The target is a carrier domain-containing protein from Streptomycetaceae.

Target sequence: MEEVLAQTAKELGIGVGEIAEDSVLKQLPGADSVRLLRVVAQIERVYDVEFEDEAIFDVGTPRQLTDLVLAQARAEA

Starting antibody Fv, numbered sequentially along each chain: VH: QVQLVQSGAEVKKPGASVKVSCKASGYNIKYHFLHWVRQAPGQGLEWMGYILPAFDDIKYNEKFKGKATMTSDTSASTAYMELSSLRSDDTAVYYCARNLSPHRGGMAYWGQGTTVTVSS VL: DIVMTQSPSTLSASVGDRVTITCKASQSVYVFLAWYQQKPGKAPKLLISDASTLQSGVPSRFSGSGSGTEFTLTISSLQPDDFATYFCQQYYSAPSTFGQGTKLEIK

Here is the predicted structure of the unmutated complex.
């Protein structure tokens, strides 16, 4: 969770304190499709996982992205 | 075997419109950026915009706002670009292109191009 | 808008030469830069993504380097098939922008 919040803050140019686990990613300050998908790419690199194309687009919150990471890491282990 | 196949060449008069199609196969167009890029005769490449259907996101290069309209039909696996109020300086080859992956850039897959010629 | 400036605009070289093409961004694009090869009448072909990642099927004589505002495409030993026009492209922020192109000609 902490890493997801940090990467999102960094990519959007906002403070980590402006993001919660249940924040709607598309509604965050600075959010656009390119920046949000770069967050996903950076999370893939940090956790050494590869997400399915369509699974990426079902993620709307940092909690959901964290859950996707855990599910994908478990599947790749 | 990702493939993009564009509609055929068009010859138009000034003031007309044209709709170029880009039929995709080998992937689901809903989940990928699809770009439109133009190349006027003897000139470089100009990015016109993208469509990303999954996010309902369409972004135009400001230069082409009001000129170009991008749409998609995900069930038909086809993207479209309509050019309105054609002028002779709209004469170009128009390409559709897809990114390498949903979150990684570089346009890895290109259509064959559609030549639009605008002459009186 | 981020302006991409290529140099040189035209480059004459012989088969076997080492060739370097430079692309400069008006502001940092980090590593979000691609290189393309285009031959007359054909669509561009992606050579390099993310500044330095060689695409599948592209000969290893092609390489990319750089980050931030300065990038290079290098062909280590020029082959006859390499005479073409080369473009860089930034995809860091919209609008995405291309360099003006470098035409690589036989000397």
């Amino acid at each position: 969770m902490e890493e997801v919040l940090a990467q999102t803050a960094k990519e959007l140019g906002i403070g980590v304190g402006e993001i919660a686990e249940d924040s709607v990613l598309k509604q965050l300050p600075g959010a656009d499709s390119v920046r949000l998908l770069r967050v996903v790419a950076q999370i893939e690199r940090v956790y050494d996982v590869e997400f399915e194309d369509e699974a990426i687009f079902d993620v709307g919150t940092p909690r959901q992205l964290t859950d996707l990471v855990l599910a994908q890491a478990r599947a790749e282990a | 075997q990702v493939q993009l196949v564009q509609s055929g060449a068009e010859v138009k008069k000034p003031g007309a419109s044209v709709k170029v199609s880009c039929k995709a196969s080998g992937y689901n167009i809903k989940y990928h950026f699809l770009h439109w890029v133009r190349q006027a005769p003897g000139q470089g490449l100009e990015w016109m915009g993208y469509i990303l259907p999954a996010f309902d996101d369409i972004k135009y290069n400001e230069k082409f706002k009001g000129k170009a309209t991008m749409t998609s039909d995900t069930s038909a696996s086809t993207a479209y670009m309509e050019l309105s109020s054609l002028r002779s300086d709209d004469t170009a080859v128009y390409y559709c292109a897809r990114n390498l992956s949903p979150h990684r850039g570089g346009m890895a897959y290109w259509g064959q191009g559609t030549t639009v010629t605008v002459s009186s | 808008d981020i302006v991409m400036t290529q140099s040189p605009s035209t480059l004459s070289a012989s088969v076997g030469d080492r060739v370097t093409i430079t692309c400069k961004a008006s502001q940092s694009v980090y590593v979000f830069l691609a290189w393309y090869q285009q031959k007359p009448g054909k669509a561009p072909k992606l050579l390099i993504s993310d500044a330095s990642t060689l695409q599948s099927g592209v000969p290893s004589r092609f390489s990319g380097s750089g980050s931030g505002t300065e990038f290079t495409l290098t062909i280590s030993s020029l082959q006859p098939d390499d005479f073409a026009t080369y473009f860089c492209q930034q995809y860091y922020s919209a609008p995405s922008t291309f360099g003006q192109g470098t035409k690589l000609e036989i000397k």

All structures and binding effects described here are computed, not measured.

Trial 1 changes heavy-chain Phe55 to Trp in CDR-H2, a replacement predicted to benefit binding. Phe lies against target Lys26, Ser33, Leu37 and Phe57. Trp keeps these neighbours, reaches target Leu36 as well, and forms a hydrogen bond to the backbone of target Phe57. The larger ring probably fills this mostly nonpolar patch more completely, and its NH supplies a donor that Phe lacks. This variant becomes the current lead.

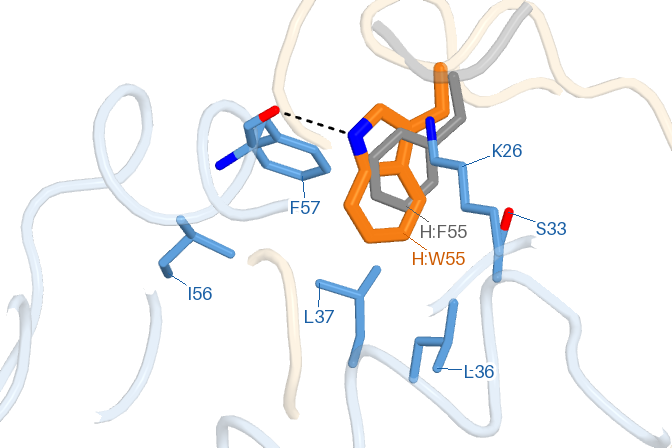
Heavy-chain Phe55 (gray) to Trp (orange), with target Lys26, Ser33, Leu36, Leu37, Ile56 and Phe57 in blue. Dashes in these pictures mark polar contacts in a single prediction; only those that persist from model to model count as bonds in the text.

Trial 2 introduces heavy-chain Asp57 to Leu in CDR-H2, and the modelled interaction weakens sharply. Asp forms a hydrogen bond with target Ser33, whereas the placement of Leu is too uncertain to assign contacts. A hydrocarbon side chain cannot accept that bond, which may account for part of the loss. Asp stays.

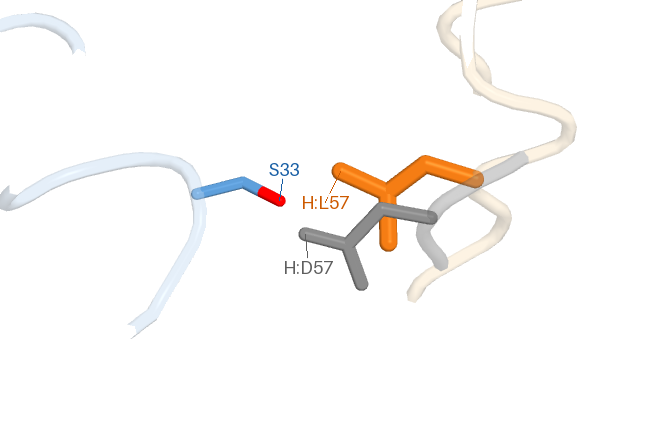
Heavy-chain Asp57 to Leu, shown with target Ser33.

In trial 3, heavy-chain Tyr31 to Trp in CDR-H1 is predicted to bind about as well as the current lead. Either ring rests against target Asp53, Glu54 and Phe57. The larger indole finds no new partner, so its extra surface seems to go unused, and Tyr is retained.

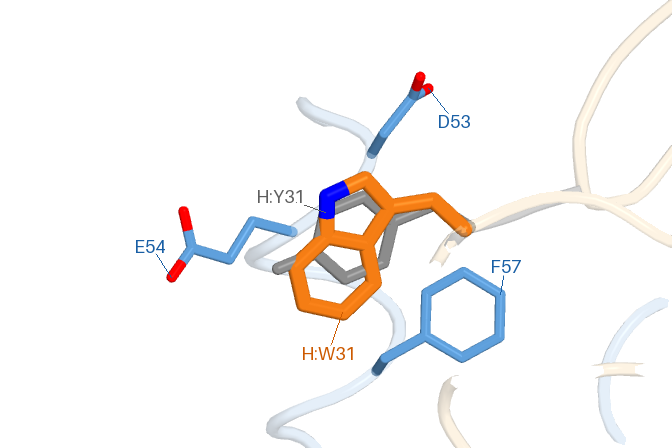
Heavy-chain Tyr31 to Trp, beside target Asp53, Glu54 and Phe57.

Given heavy-chain Trp55 to Leu, the trial 4 variant is expected to fall short of the current lead in binding. Leu still touches target Phe57 but gives up the backbone hydrogen bond and the contacts with target Lys26, Ser33, Leu36 and Leu37. Hydrophobic character alone appears insufficient where a broad ring can span the patch. Trp stays.

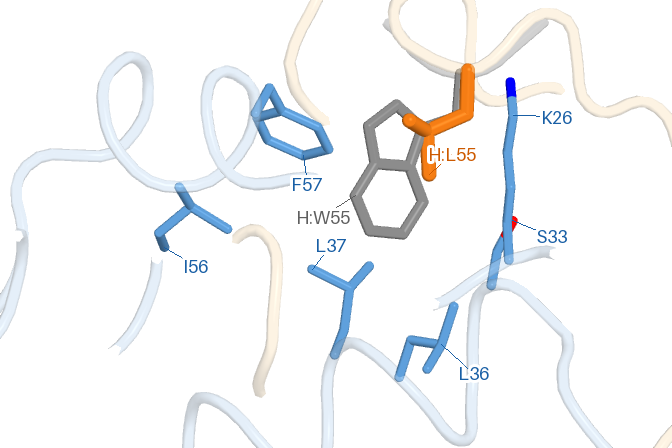
Heavy-chain Trp55 to Leu, with target Lys26, Ser33, Leu36, Leu37 and Phe57.

Trial 5 applies heavy-chain Pro102 to Leu in CDR-H3, which is predicted to be detrimental to binding. Pro sits against target Asp53 and Phe57. Leu keeps both and extends to target Leu37 and Ile56, but the hydrogen bond from heavy-chain His32 to target Asp53 disappears. Losing that bond, perhaps along with the restraint proline places on the loop, seems to outweigh the added nonpolar contact. Pro is kept.

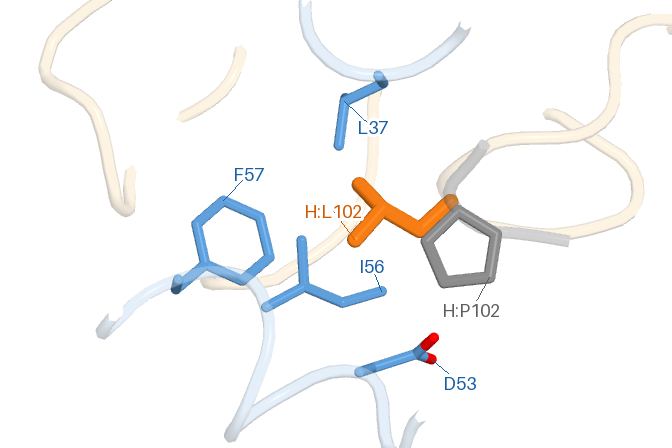
Heavy-chain Pro102 to Leu, among target Leu37, Asp53, Ile56 and Phe57.

Once trial 6 introduces heavy-chain Ala54 to Tyr in CDR-H2, the computed interaction weakens. Tyr preserves Ala's contact with target Phe57 and adds a hydrogen bond to target Asp58, while neighbouring heavy-chain Trp55 loses touch with target Leu36. The bulky ring may disturb the seating of that Trp, and a new hydrogen bond need not repay such a cost. Ala remains.

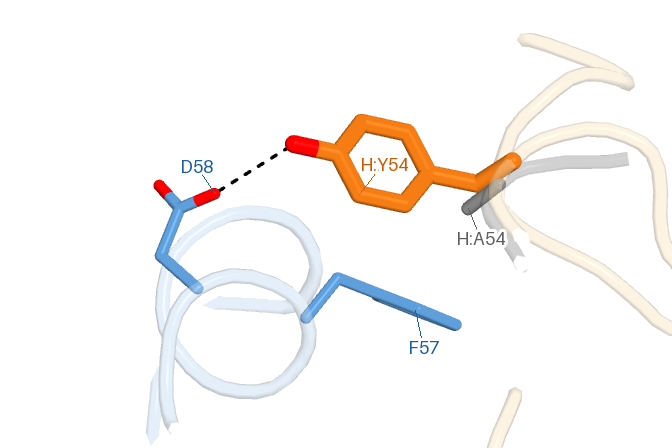
Heavy-chain Ala54 to Tyr, near target Phe57 and Asp58.

Trial 7 makes light-chain Phe32 to Gln in CDR-L1, and predicted binding is about the same as for the current lead. Both side chains lie against target Arg38. An aromatic ring can pair favorably with arginine's positive charge, but a polar amide apparently serves equally well here. The current lead keeps Phe.

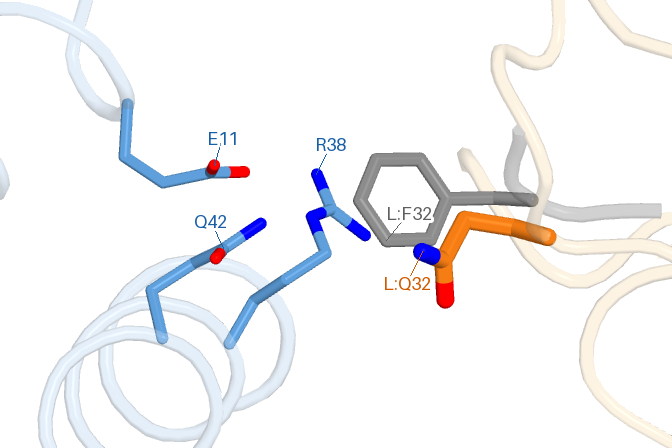
Light-chain Phe32 to Gln, with target Glu11, Arg38 and Gln42.

With heavy-chain Tyr31 to Phe, the trial 8 variant is expected to roughly equal the current lead in binding. Removing the hydroxyl leaves the ring against target Glu54 and Phe57, though the contact with target Asp53 drops away. Neither the hydroxyl nor that contact seems to contribute much. Tyr stays.

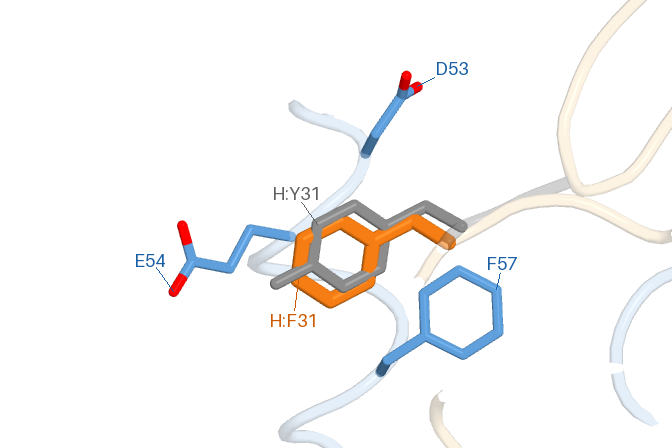
Heavy-chain Tyr31 to Phe, alongside target Asp53, Glu54 and Phe57.

In trial 9, the binder carrying heavy-chain Asp57 to Thr shows a large loss of predicted affinity against the current lead. Thr still forms a hydrogen bond with target Ser33, but heavy-chain Trp55 loses its bond to the backbone of target Phe57. Satisfying the serine is evidently not enough. The missing charge may matter, and the branched side chain may also shift CDR-H2. The replacement is dropped.

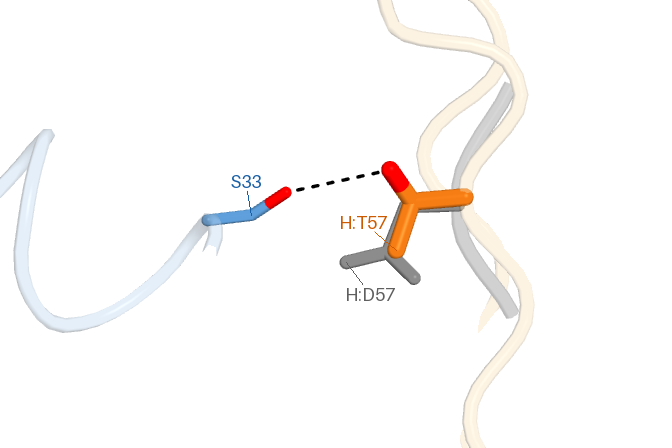
Heavy-chain Asp57 to Thr, next to target Ser33.

Trial 10, heavy-chain Leu52 to Gln in CDR-H2, is predicted to be highly detrimental to binding. Gln touches target Phe57 as Leu does, yet the hydrogen bond between heavy-chain Trp55 and that residue's backbone is lost. A polar amide is costly to bury against a phenyl ring, and it may support the surrounding loop less well than Leu. Leu is retained.

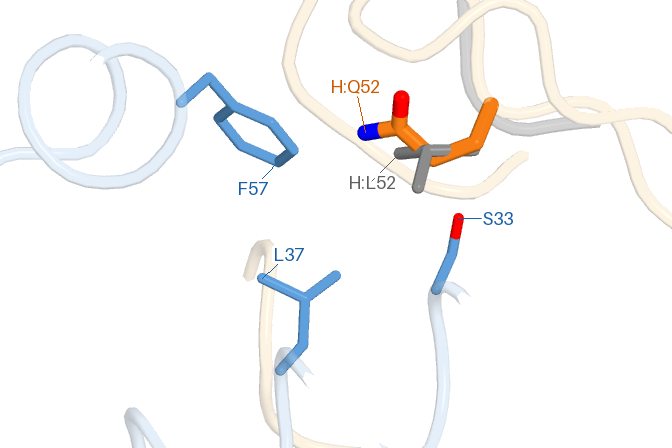
Heavy-chain Leu52 to Gln, with target Ser33, Leu37 and Phe57.

When trial 11 introduces heavy-chain Asp57 to Ser, the modelled interaction weakens. The hydrogen bond to target Ser33 survives and nothing is lost elsewhere, so the contacts alone do not explain the decline. A charged carboxylate may simply be a stronger acceptor than a hydroxyl. The penalty is milder than with Thr, possibly because heavy-chain Trp55 keeps its hydrogen bond. Asp stays.

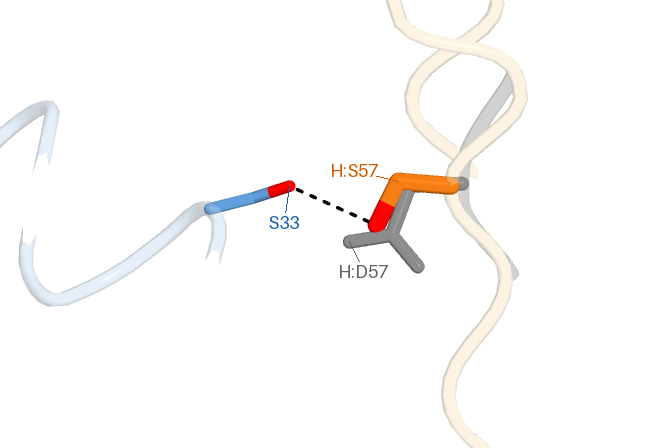
Heavy-chain Asp57 to Ser, beside target Ser33.

Trial 12 changes light-chain Pro95 to Val in CDR-L3, and the variant is predicted to bind better than the current lead. Neither residue is in consistent contact with the target, so the interface offers no direct explanation. Releasing proline's backbone constraint might let the loop settle more favorably, but this is conjecture. Val is carried forward in the current lead, together with heavy-chain Trp55.

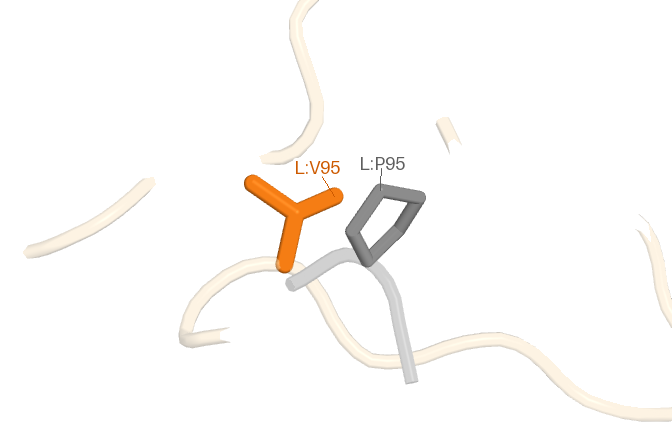
Light-chain Pro95 to Val, with no target residue near enough to be drawn.

Given heavy-chain Asp57 to Tyr, the trial 13 variant is expected to fall far short of the current lead in binding. Tyr leans against target Asp32 and Ser33 without making Asp's hydrogen bond. Heavy-chain Tyr50 now bonds to target Ser33 and touches target Val34. Meanwhile, heavy-chain Tyr31 loses contact with target Asp53, and heavy-chain Trp55 loses its bond to the backbone of target Phe57. The large ring appears to rearrange the interface at a cost the new contacts cannot offset. Asp is kept.

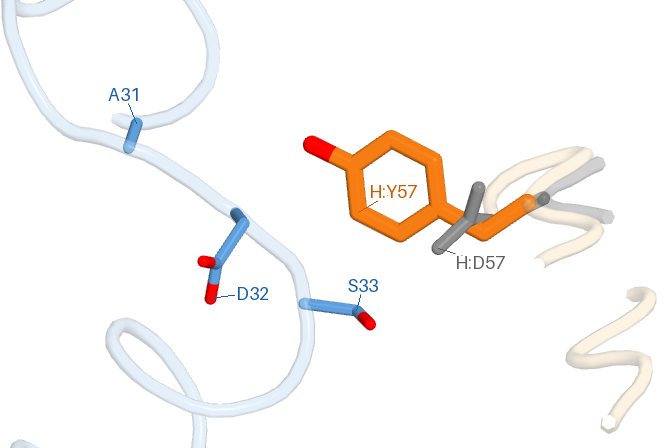
Heavy-chain Asp57 to Tyr, with target Ala31, Asp32 and Ser33.

In trial 14, the binder carrying heavy-chain Trp55 to Glu shows lower computed affinity than the current lead. Glu forms a salt bridge with target Lys26 and still touches target Phe57, but the backbone hydrogen bond goes, as do the contacts with target Ser33, Leu36 and Leu37. The charge pair seems a poor exchange for covering the leucines with a ring. Trp remains.

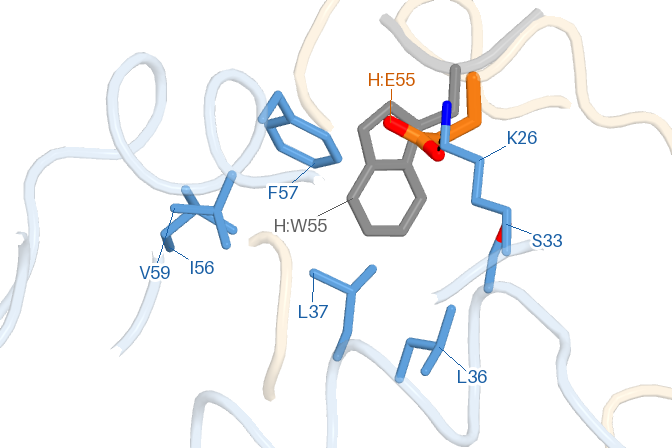
Heavy-chain Trp55 to Glu, with target residues including Lys26, Leu36, Leu37 and Phe57.

Trial 15 applies heavy-chain Trp55 to Gly, which is predicted to harm binding severely. Of Trp's broad contact and hydrogen bond, only a glancing approach to target Lys26 is left. Leu and Glu at least reach target Phe57, which may be why they cost less. Gly probably leaves the patch uncovered and may loosen the loop too. The current lead is unchanged.

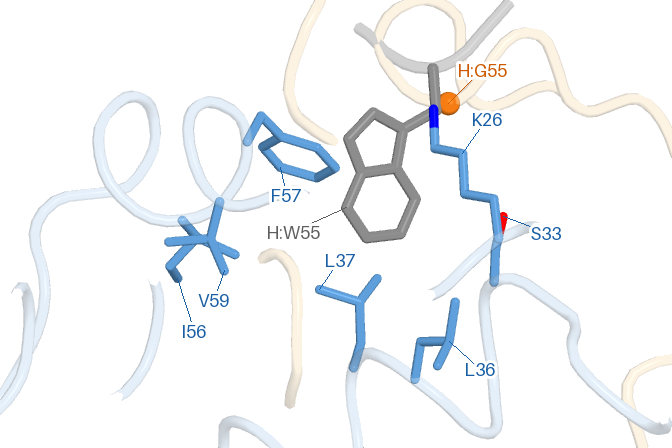
Heavy-chain Trp55 to Gly, with target residues including Lys26, Ser33, Leu37 and Phe57.

After trial 16 introduces light-chain Ala94 to Asn in CDR-L3, the modelled interaction persists at about the same strength. Ala only grazes target Asp32 and Val34, while the longer Asn makes fuller contact with both. Any benefit may be cancelled by the cost of stripping water from the amide. Ala stays.

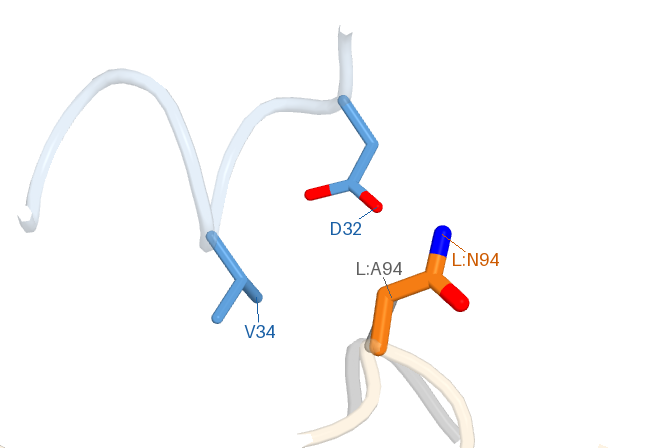
Light-chain Ala94 to Asn, near target Asp32 and Val34.

Trial 17 makes heavy-chain His103 to Thr in CDR-H3, and predicted binding improves on the current lead. His lies against target Leu37, Ala41 and Glu44 and forms a hydrogen bond with the glutamate. Thr keeps that bond and the contacts with target Leu37 and Ala41, exchanging close packing against Glu44 for contact with target Val40. Its compact shape plausibly suits this helix face, offering a methyl to the nonpolar residues and a hydroxyl to the carboxylate. Thr joins the current lead.

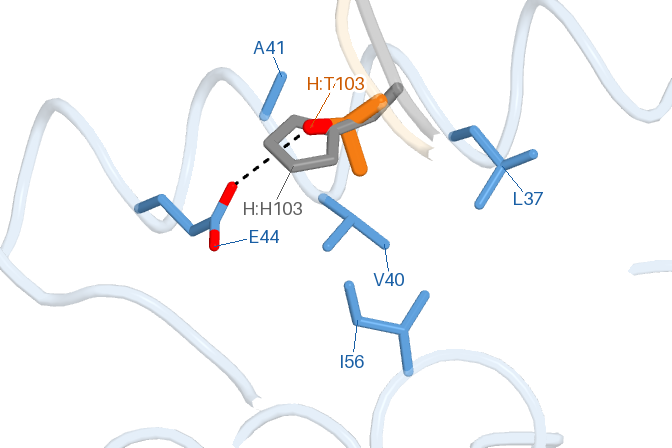
Heavy-chain His103 to Thr, with target Leu37, Val40, Ala41, Glu44 and Ile56.

Trial 18 repeats heavy-chain Tyr31 to Phe on this updated background, and the variant is expected to roughly match the current lead in binding. This time both rings touch target Asp53, Glu54 and Phe57. The hydroxyl again looks dispensable, but removing it brings no clear gain, so Tyr stays.

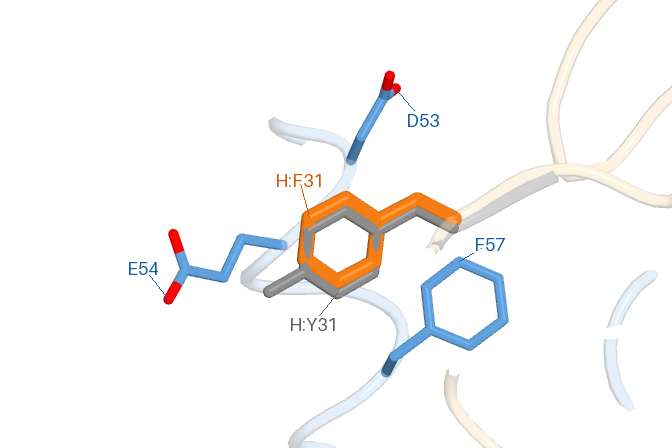
Heavy-chain Tyr31 to Phe, shown with target Asp53, Glu54 and Phe57.

The best design overall is the trial 17 variant, which combines heavy-chain Phe55 to Trp, light-chain Pro95 to Val and heavy-chain His103 to Thr. It is predicted to bind far better than the starting Fv, and its interface is modelled with confidence.

Final sequence: VH: QVQLVQSGAEVKKPGASVKVSCKASGYNIKYHFLHWVRQAPGQGLEWMGYILPAWDDIKYNEKFKGKATMTSDTSASTAYMELSSLRSDDTAVYYCARNLSPTRGGMAYWGQGTTVTVSS VL: DIVMTQSPSTLSASVGDRVTITCKASQSVYVFLAWYQQKPGKAPKLLISDASTLQSGVPSRFSGSGSGTEFTLTISSLQPDDFATYFCQQYYSAVSTFGQGTKLEIK

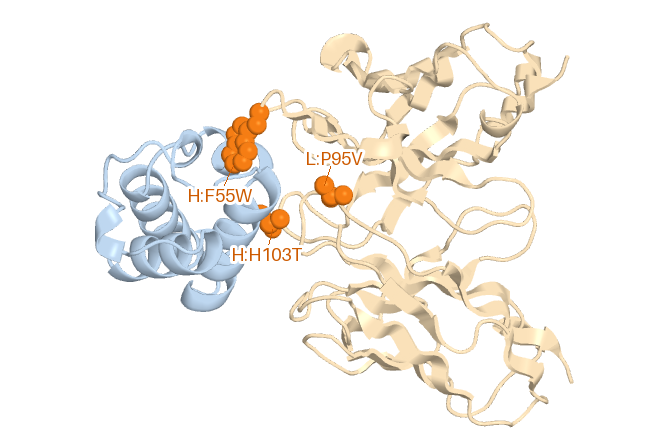
The final complex, with the target in pale blue, the binder in pale orange and the side chains that differ from the start as orange spheres.

The predictions favor a binder that covers the nonpolar surface around target Leu37 and Phe57 while making hydrogen bonds at its margins. CDR-H2 does much of this work. Heavy-chain position 55 prefers Trp, whose broad ring spans the patch and bonds to the target backbone. Around it, the favored heavy-chain residues are a hydrophobic Leu52, a small Ala54 and a short, acidic Asp57 facing target Ser33. In CDR-H3, the predictions favor heavy-chain Pro102 and a compact Thr103 that meets both target Val40 and Glu44.

Heavy-chain His32 bonds to target Asp53, heavy-chain Phe33 covers target Ser33, Val34 and Leu37, and light-chain Tyr92 makes a backbone hydrogen bond with target Arg38, though no trial varies these binder residues. Heavy-chain position 31 accepts each aromatic tried, and light-chain positions 32 and 94 tolerate Gln and Asn respectively. Light-chain position 95 favors Val over Pro, apparently indirectly.

The predictions argue against shrinking heavy-chain Trp55, making heavy-chain Leu52 polar, or exchanging heavy-chain Asp57 for a neutral residue, even one that keeps its hydrogen bond. They also disfavor added bulk at heavy-chain positions 54 and 102, where new contacts come at the expense of those made by other binder residues.